The target is a cupin domain-containing protein.

Target sequence: MSHEPMQMQVLDVHEVEPVEVAPGITRRRLPATPRARGWMYDFAPGAQWPEEDVHEAEERYYVISGEFIDCGHRLGPGSYVVFAPGSTHRPRTETGARMLGISILTR

Starting minibinder sequence: ETLLERYRRAVAQIDSGLPPEEEVRYAFAAASLMDLVGVDSGEAYRYIVAIVGEPDPERARALRRELKALFLAQLDEFAAAAEEYERQ

The two are predicted to dock like this:
């Protein structure tokens, strides 16, 4: 029984040039498919997303390092968070933090 | 309302005489729509960062005008990407 070939994409995130998207916040674009887009976000100490962020798609993030404060929670490394489409949040950090973000595209 | 209509509506609010912080929110909305459909938003975000950090209101307004022009220049690319996104 044969199936269509699987295509693997590999990226060393450390080779991706970060782009500043708000004061003290940078992100790296990760490989995307029609089903999902990925980002690596870095927040400097004291940084906060400047507006209430409204998600058009389901968003998830995993805290890699530091601590995010978001929606009344303190989220340290290993925290895994899911936001349904239409959800809002405005993450910030006191100490600096990094997260892996994934948007699940609803098509 | 289609994604293109949402993009146009947000862009129309930039440099439109609204309070500056409201115009910045619409700029974020437009850039977020570019992200959603897969159009490169890096230059748009560089403008937004410059605008937020600019203390001179006349300079900040000039930057918002430039950003609006950038979003309008991307209309055809956005429309094609949005159509592809919605088809899937």
């Amino acid at each position: 029984m044969s199936h269509e070939p699987m295509q693997m994409q590999v990226l060393d995130v450390h080779e991706v040039e970060p782009v500043e998207v708000a004061p003290g916040i940078t992100r790296r674009r990760l490989p995307a498919t029609p089903r999902a887009r990925g980002w690596m976000y870095d927040f400097a100490p004291g940084a906060q997303w400047p507006e209430e962020d409204v998600h058009e798609a389901e968003e998830r993030y995993y805290v890699i390092s530091g601590e995010f404060i978001d929606c009344g929670h303190r989220l340290g490394p290993g925290s895994y968070v899911v936001f349904a489409p239409g959800s809002t949040h405005r993450p910030r950090t006191e100490t600096g933090a990094r997260m892996l973000g994934i948007s699940i595209l609803t098509r | 309302e289609t994604l293109l209509e949402r993009y146009r509506r947000a862009v129309a609010q930039i440099d439109s005489g609204l309070p500056p912080e409201e115009e910045v929110r619409y700029a974020f909305a437009a850039a977020s729509l570019m992200d959603l459909v897969g159009v490169d938003s890096g230059e748009a975000y560089r403008y937004i960062v410059a605008i937020v950090g600019e203390p001179d209101p006349e300079r900040a307004r000039a930057l918002r005008r430039e950003l609006k022009a950038l979003f309008l220049a991307q209309l055809d690319e956005f429309a094609a990407a949005a159509e592809e996104y919605e088809r899937q």

Every structure and binding outcome I describe is computed, not measured.

## Mutant 1: R6N

We begin in the binder's helix 1 with R6N. The starting design has no reliable placement on the target, so I can't say what R6 touches. With R6N, the predicted association seems to deteriorate. The mutant's placement is uncertain too, leaving no contacts to explain why.

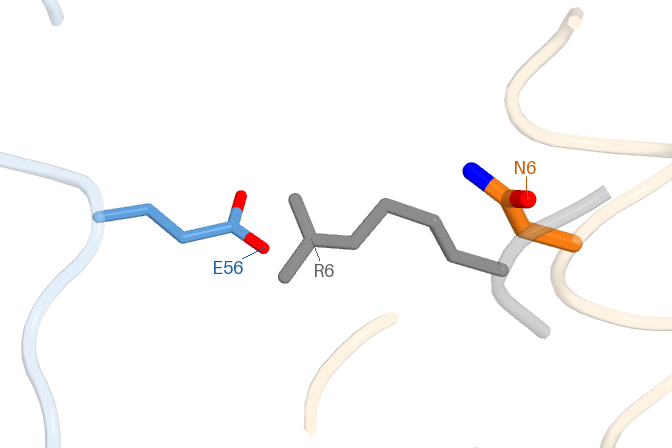
R6N near target E56, with the old side chain gray, the new one orange and the target blue. Each close-up shows one of several predicted models, with close polar atoms joined by dashes; some don't hold up in repeat predictions, and the text doesn't count them.

## Mutant 2: V49A

V49A trims a helix 3 valine whose partners are unknown. The likely effect is that modelled binding gets weaker. Losing nonpolar surface might matter, but I have no dependable structure to check.

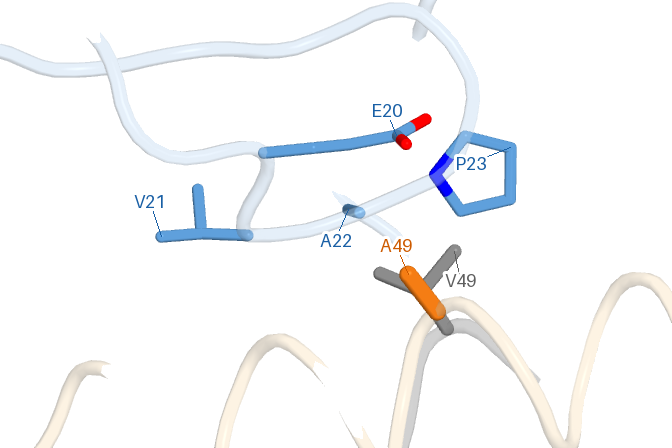
V49A beside target E20, V21, A22 and P23.

## Mutant 3: Y45D

Also in helix 3, Y45D trades an aromatic ring for a short acid. I'd call it a loser for predicted binding. Neither version settles convincingly on the target, so the cause stays open.

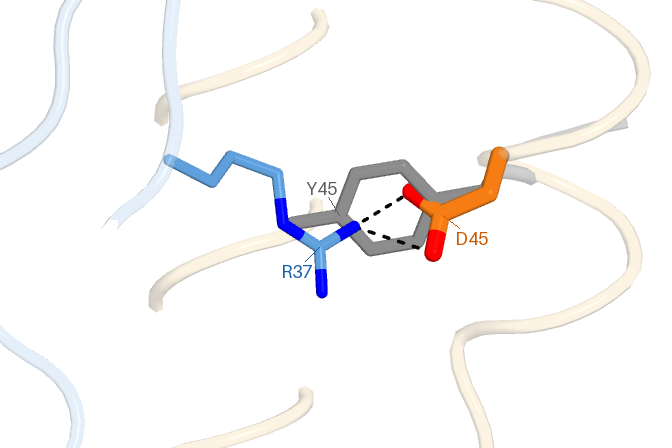
Y45D near target R37, with the parent overlaid on the mutant's pose.

## Mutant 4: F28R+D35E

In helix 2, F28R adds a positive charge and D35E lengthens an acid. With both, the computed association seems to worsen. We still have no trustworthy contacts, and can't divide the blame.

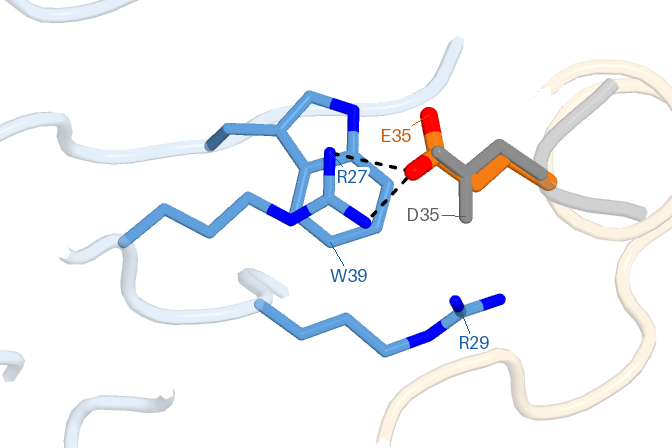
D35E with target R27, R29 and W39.

## Mutant 5: V39G

V39G removes a side chain from the loop between helices 2 and 3. The expected effect is weaker binding. Glycine may loosen the loop, though the complex is too uncertain to tell.

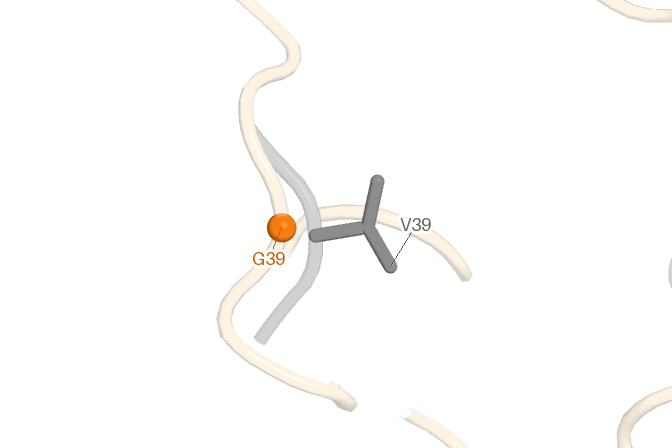
V39G, with no target residue near enough to draw.

## Mutant 6: S41E

S41E replaces a small hydroxyl side chain in helix 3 with a longer acid. I'd count this as a loss for modelled binding. Again, there is no firm interface to interpret.

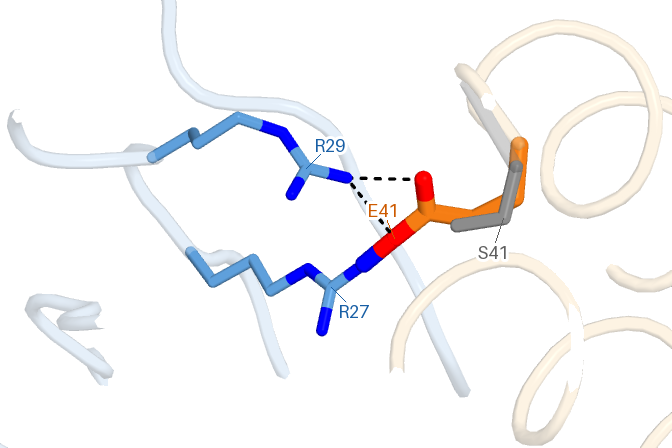
S41E beside target R27 and R29.

## Mutant 7: L36R+G38R

L36R+G38R puts arginines in helix 2 and the following loop. With this pair, the predicted association appears to weaken. The placement remains unresolved, and so does the reason.

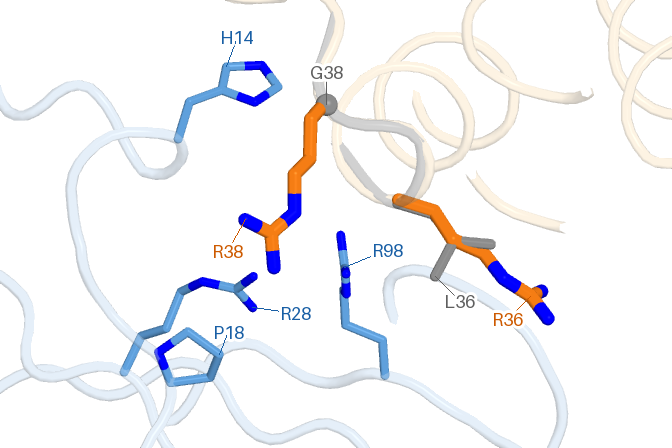
L36R+G38R with target H14, P18, R28 and R98, the parent overlaid on the mutant's pose.

## Mutant 8: F28R+G53Y

Still on the starting design, F28R now comes with G53Y in helix 3. The likely effect is that predicted binding gets far stronger, and this mutant becomes the parent.

Now we can read an interface. Binder R28 rests against target P50 and E51, forming a salt bridge with the latter. Binder Y53 hydrogen-bonds to target E20 and lies against P23. Two anchors on separate helices plausibly fix the orientation, but neither mutation is tested alone, so the credit belongs to the pair.

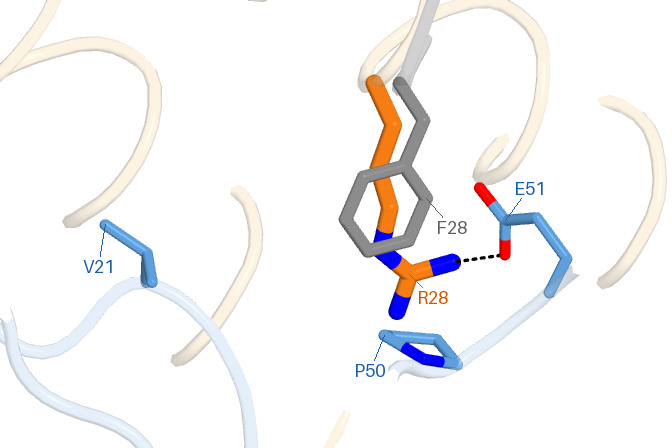
F28R with target V21, P50 and E51.

## Mutant 9: R28K+Y53R

R28K+Y53R changes both residues, which face target P50 and E51, and E20 and P23, respectively. I'd call it a loser for computed binding.

Binder K28 only grazes target P50, while R53 forms a salt bridge with target E20 but leaves P23. Binder D40 gains a bridge to target R29, yet binder R25, L36 and V52 all lose contacts. Complementary charge apparently isn't enough without the right shape.

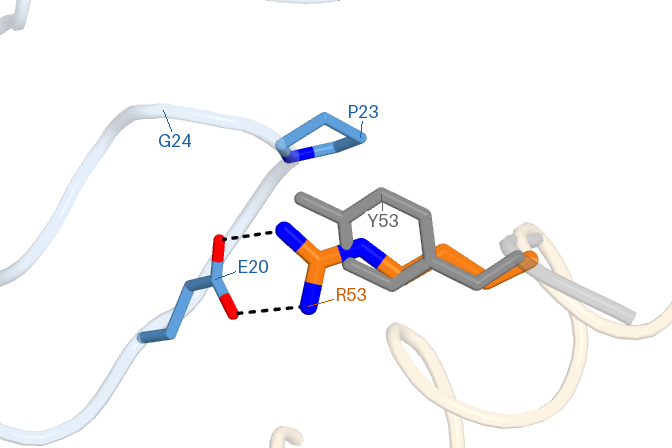
Y53R beside target E20, P23 and G24.

## Mutant 10: G42D

G42D replaces a helix 3 glycine that just brushes target V19. With it, the modelled association seems to improve, and we carry G42D forward in the parent.

Binder D42 sits against V19 and forms a salt bridge with target R29, as binder D40 now does too. The gain probably comes from giving that arginine acidic partners.

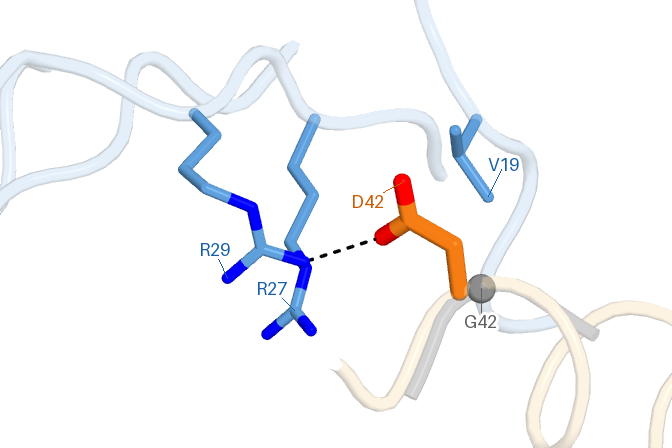
G42D with target V19, R27 and R29.

## Mutant 11: R25S

R25S shortens a helix 2 residue that leans on target E51. Expected binding gets neither stronger nor weaker, so the parent stays. The serine hydrogen-bonds to E51, perhaps an even trade for the lost packing.

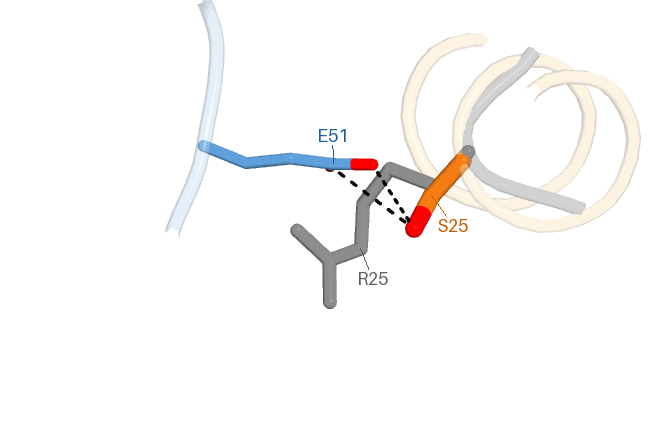
R25S beside target E51.

## Mutant 12: D35N+Y45Q

Consider D35N+Y45Q. Binder D35 forms a salt bridge with target R27, makes a backbone hydrogen bond with R37 and touches W39. Binder Y45 covers target V21 and R27. I'd call the pair a heavy loser for predicted binding.

N35 keeps only W39, and Q45 only V21. Although binder D42 picks up target R27, binder R28 loses its salt bridge. Taking both charge and ring away from R27 may explain the drop.

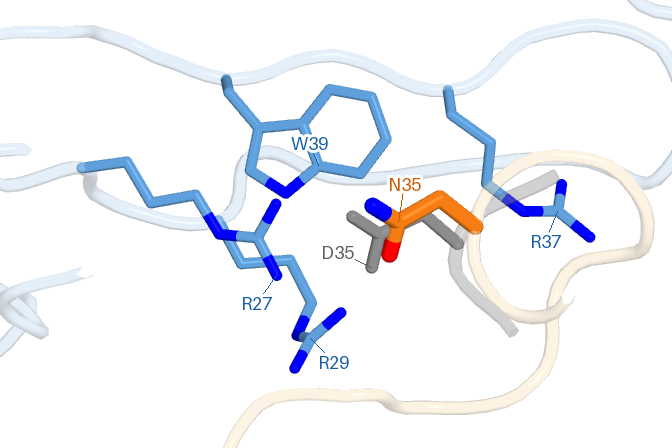
D35N among target R27, R29, R37 and W39.

## Mutant 13: R28L+R87Q

R28L+R87Q replaces the arginine paired with target E51 and a helix 4 arginine that skims target R107. With these, the computed association seems to deteriorate sharply.

Leucine still touches E51 but cannot pair with its charge, and binder Y53 loses packing against target E20. Binder Q87 stays marginal, so I suspect position 28, though it isn't isolated.

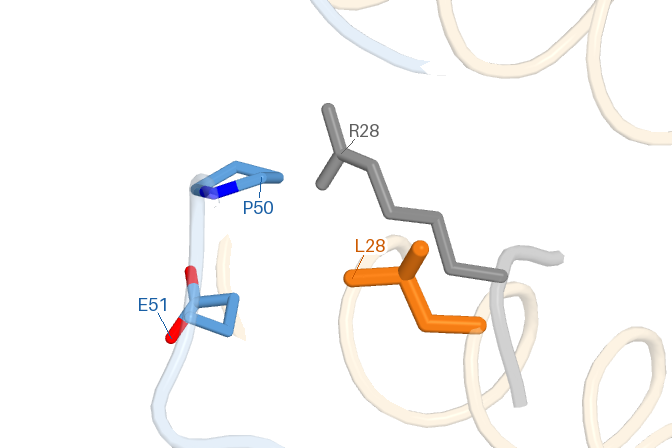
R28L beside target P50 and E51.

## Mutant 14: D35L

D35L swaps the acid facing target R27, R37 and W39 for a nonpolar side chain. The likely effect is much weaker modelled binding. Leucine contacts R27 and W39, but the salt bridge and backbone hydrogen bond are gone. Packing alone appears a poor substitute here.

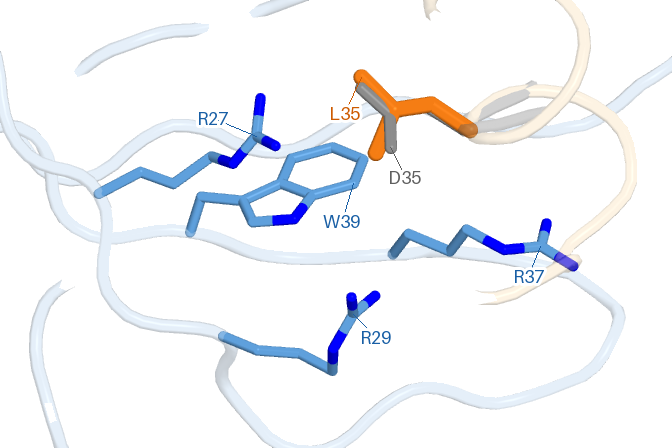
D35L among target R27, R29, R37 and W39.

## Mutant 15: G38Y+Y85R

G38Y+Y85R alters a loop glycine that scarcely reaches target R37 and a helix 4 tyrosine resting on target L105. I'd judge it a loser for predicted binding.

Binder Y38 spreads over target A32, T33, P34 and L105, and both new residues hydrogen-bond to the target's backbone. Binder D35, however, slips off target W39. That might offset the additions, but the contacts don't clearly explain the result.

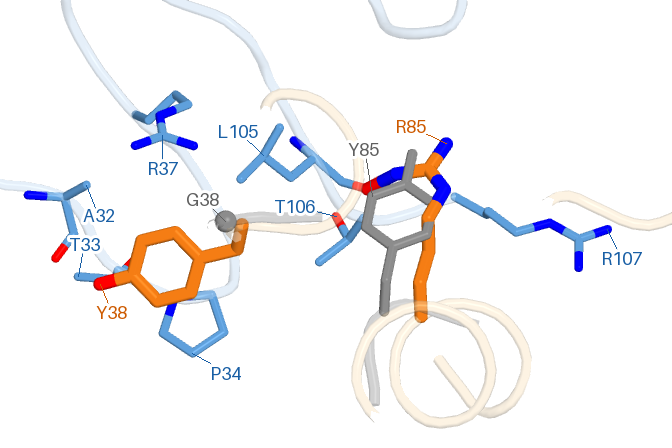
G38Y+Y85R with target A32, T33, P34, R37 and L105 through R107.

## Mutant 16: Q88R

Q88R changes the binder's C-terminal residue, which touches target P34. With it, the predicted association seems to hold, and we keep the parent. Arginine retains that contact and adds a hydrogen bond to P34's backbone, while binder V49 loses target A22. The changes may cancel.

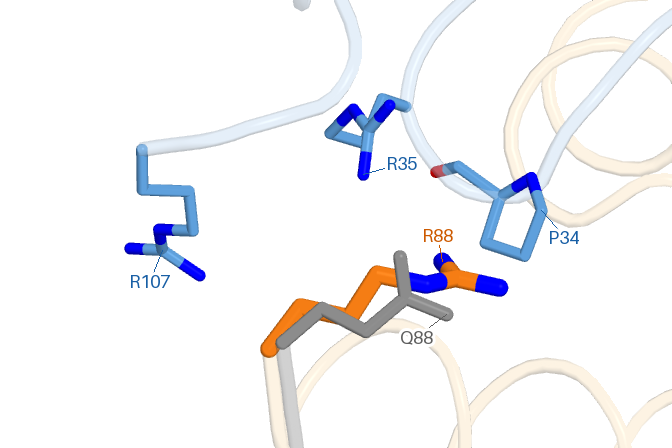
Q88R near target P34, R35 and R107.

## Mutant 17: D35E

D35E, by itself now, lengthens the acid that meets target R27, R37 and W39. The expected effect is that binding gets weaker. The salt bridge and W39 contact survive, and binder D42 also reaches R27, but the backbone hydrogen bond with R37 disappears. Length seems to matter alongside charge.

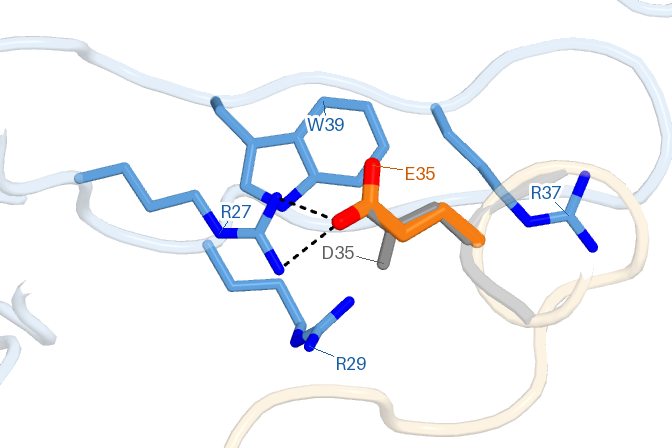
D35E among target R27, R29, R37 and W39.

## Mutant 18: D35E+Y45F

D35E+Y45F repeats that mutation and strips the hydroxyl from the ring covering target V21 and R27. I'd call it a big loser for computed binding.

Binder E35 behaves as before, and F45 keeps both partners. Since D35E alone costs less, the hydroxyl appears to matter, at least beside E35, though the contacts don't show why.

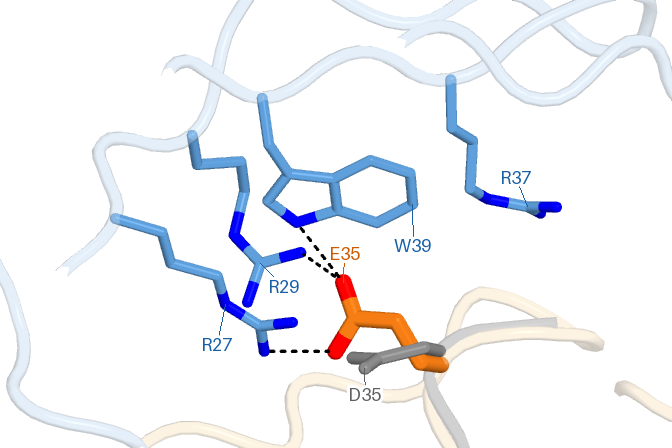
D35E in the double mutant, with target R27, R29, R37 and W39.

## Mutant 19: R6N+R28V

R6N+R28V replaces the arginines bridging to target E56 and E51, respectively. With this pair, the modelled association seems to deteriorate badly. Neither new residue keeps a consistent contact. Losing both salt bridges probably outweighs a new one between binder D42 and target R27.

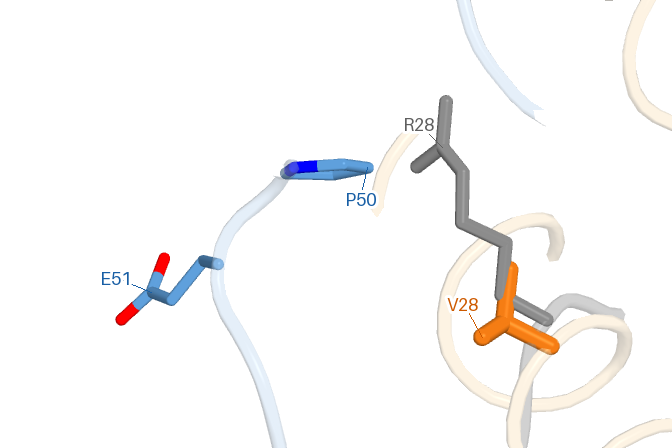
R28V near target P50 and E51.

## What the predictions favor

The best design overall carries F28R+G42D+G53Y. It has a confidently modelled interface and is predicted to bind far better than the start.

Final sequence: ETLLERYRRAVAQIDSGLPPEEEVRYARAAASLMDLVGVDSDEAYRYIVAIVYEPDPERARALRRELKALFLAQLDEFAAAAEEYERQ

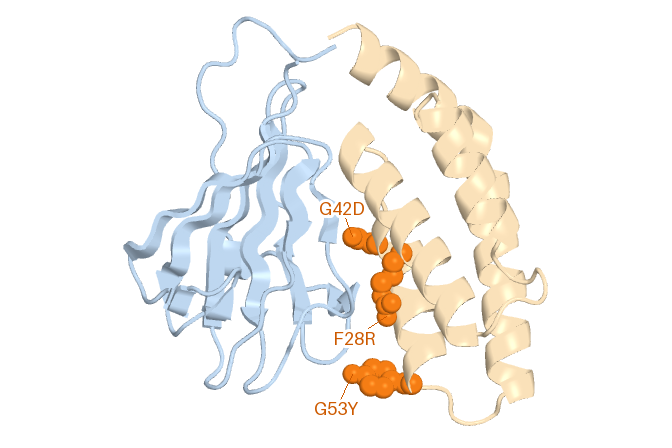
The final complex, with the target pale blue, the binder pale orange and the mutated side chains as orange spheres.

So what does this target want? The predictions favor charges matched to each patch. Binder arginines at 28 and 6 meet target E51 and E56, while aspartates at 40 and 42 meet target R29. Position 35, facing target R27, prefers aspartate to either glutamate or leucine.

Helix 3 supplies much of the packing, with tyrosines at 45 and 53 and valines at 49 and 52 covering target E20 through P23. Binder positions 25 and 88 look more forgiving, accepting serine and arginine.

The predictions argue against neutralizing or lengthening binder D35. They also discourage replacing binder R28, Y45 or Y53, even with a similar residue at 28 or 45, although that evidence comes mostly from paired mutations. What they favor is the right charge, on a side chain of the right length, with close packing beside it.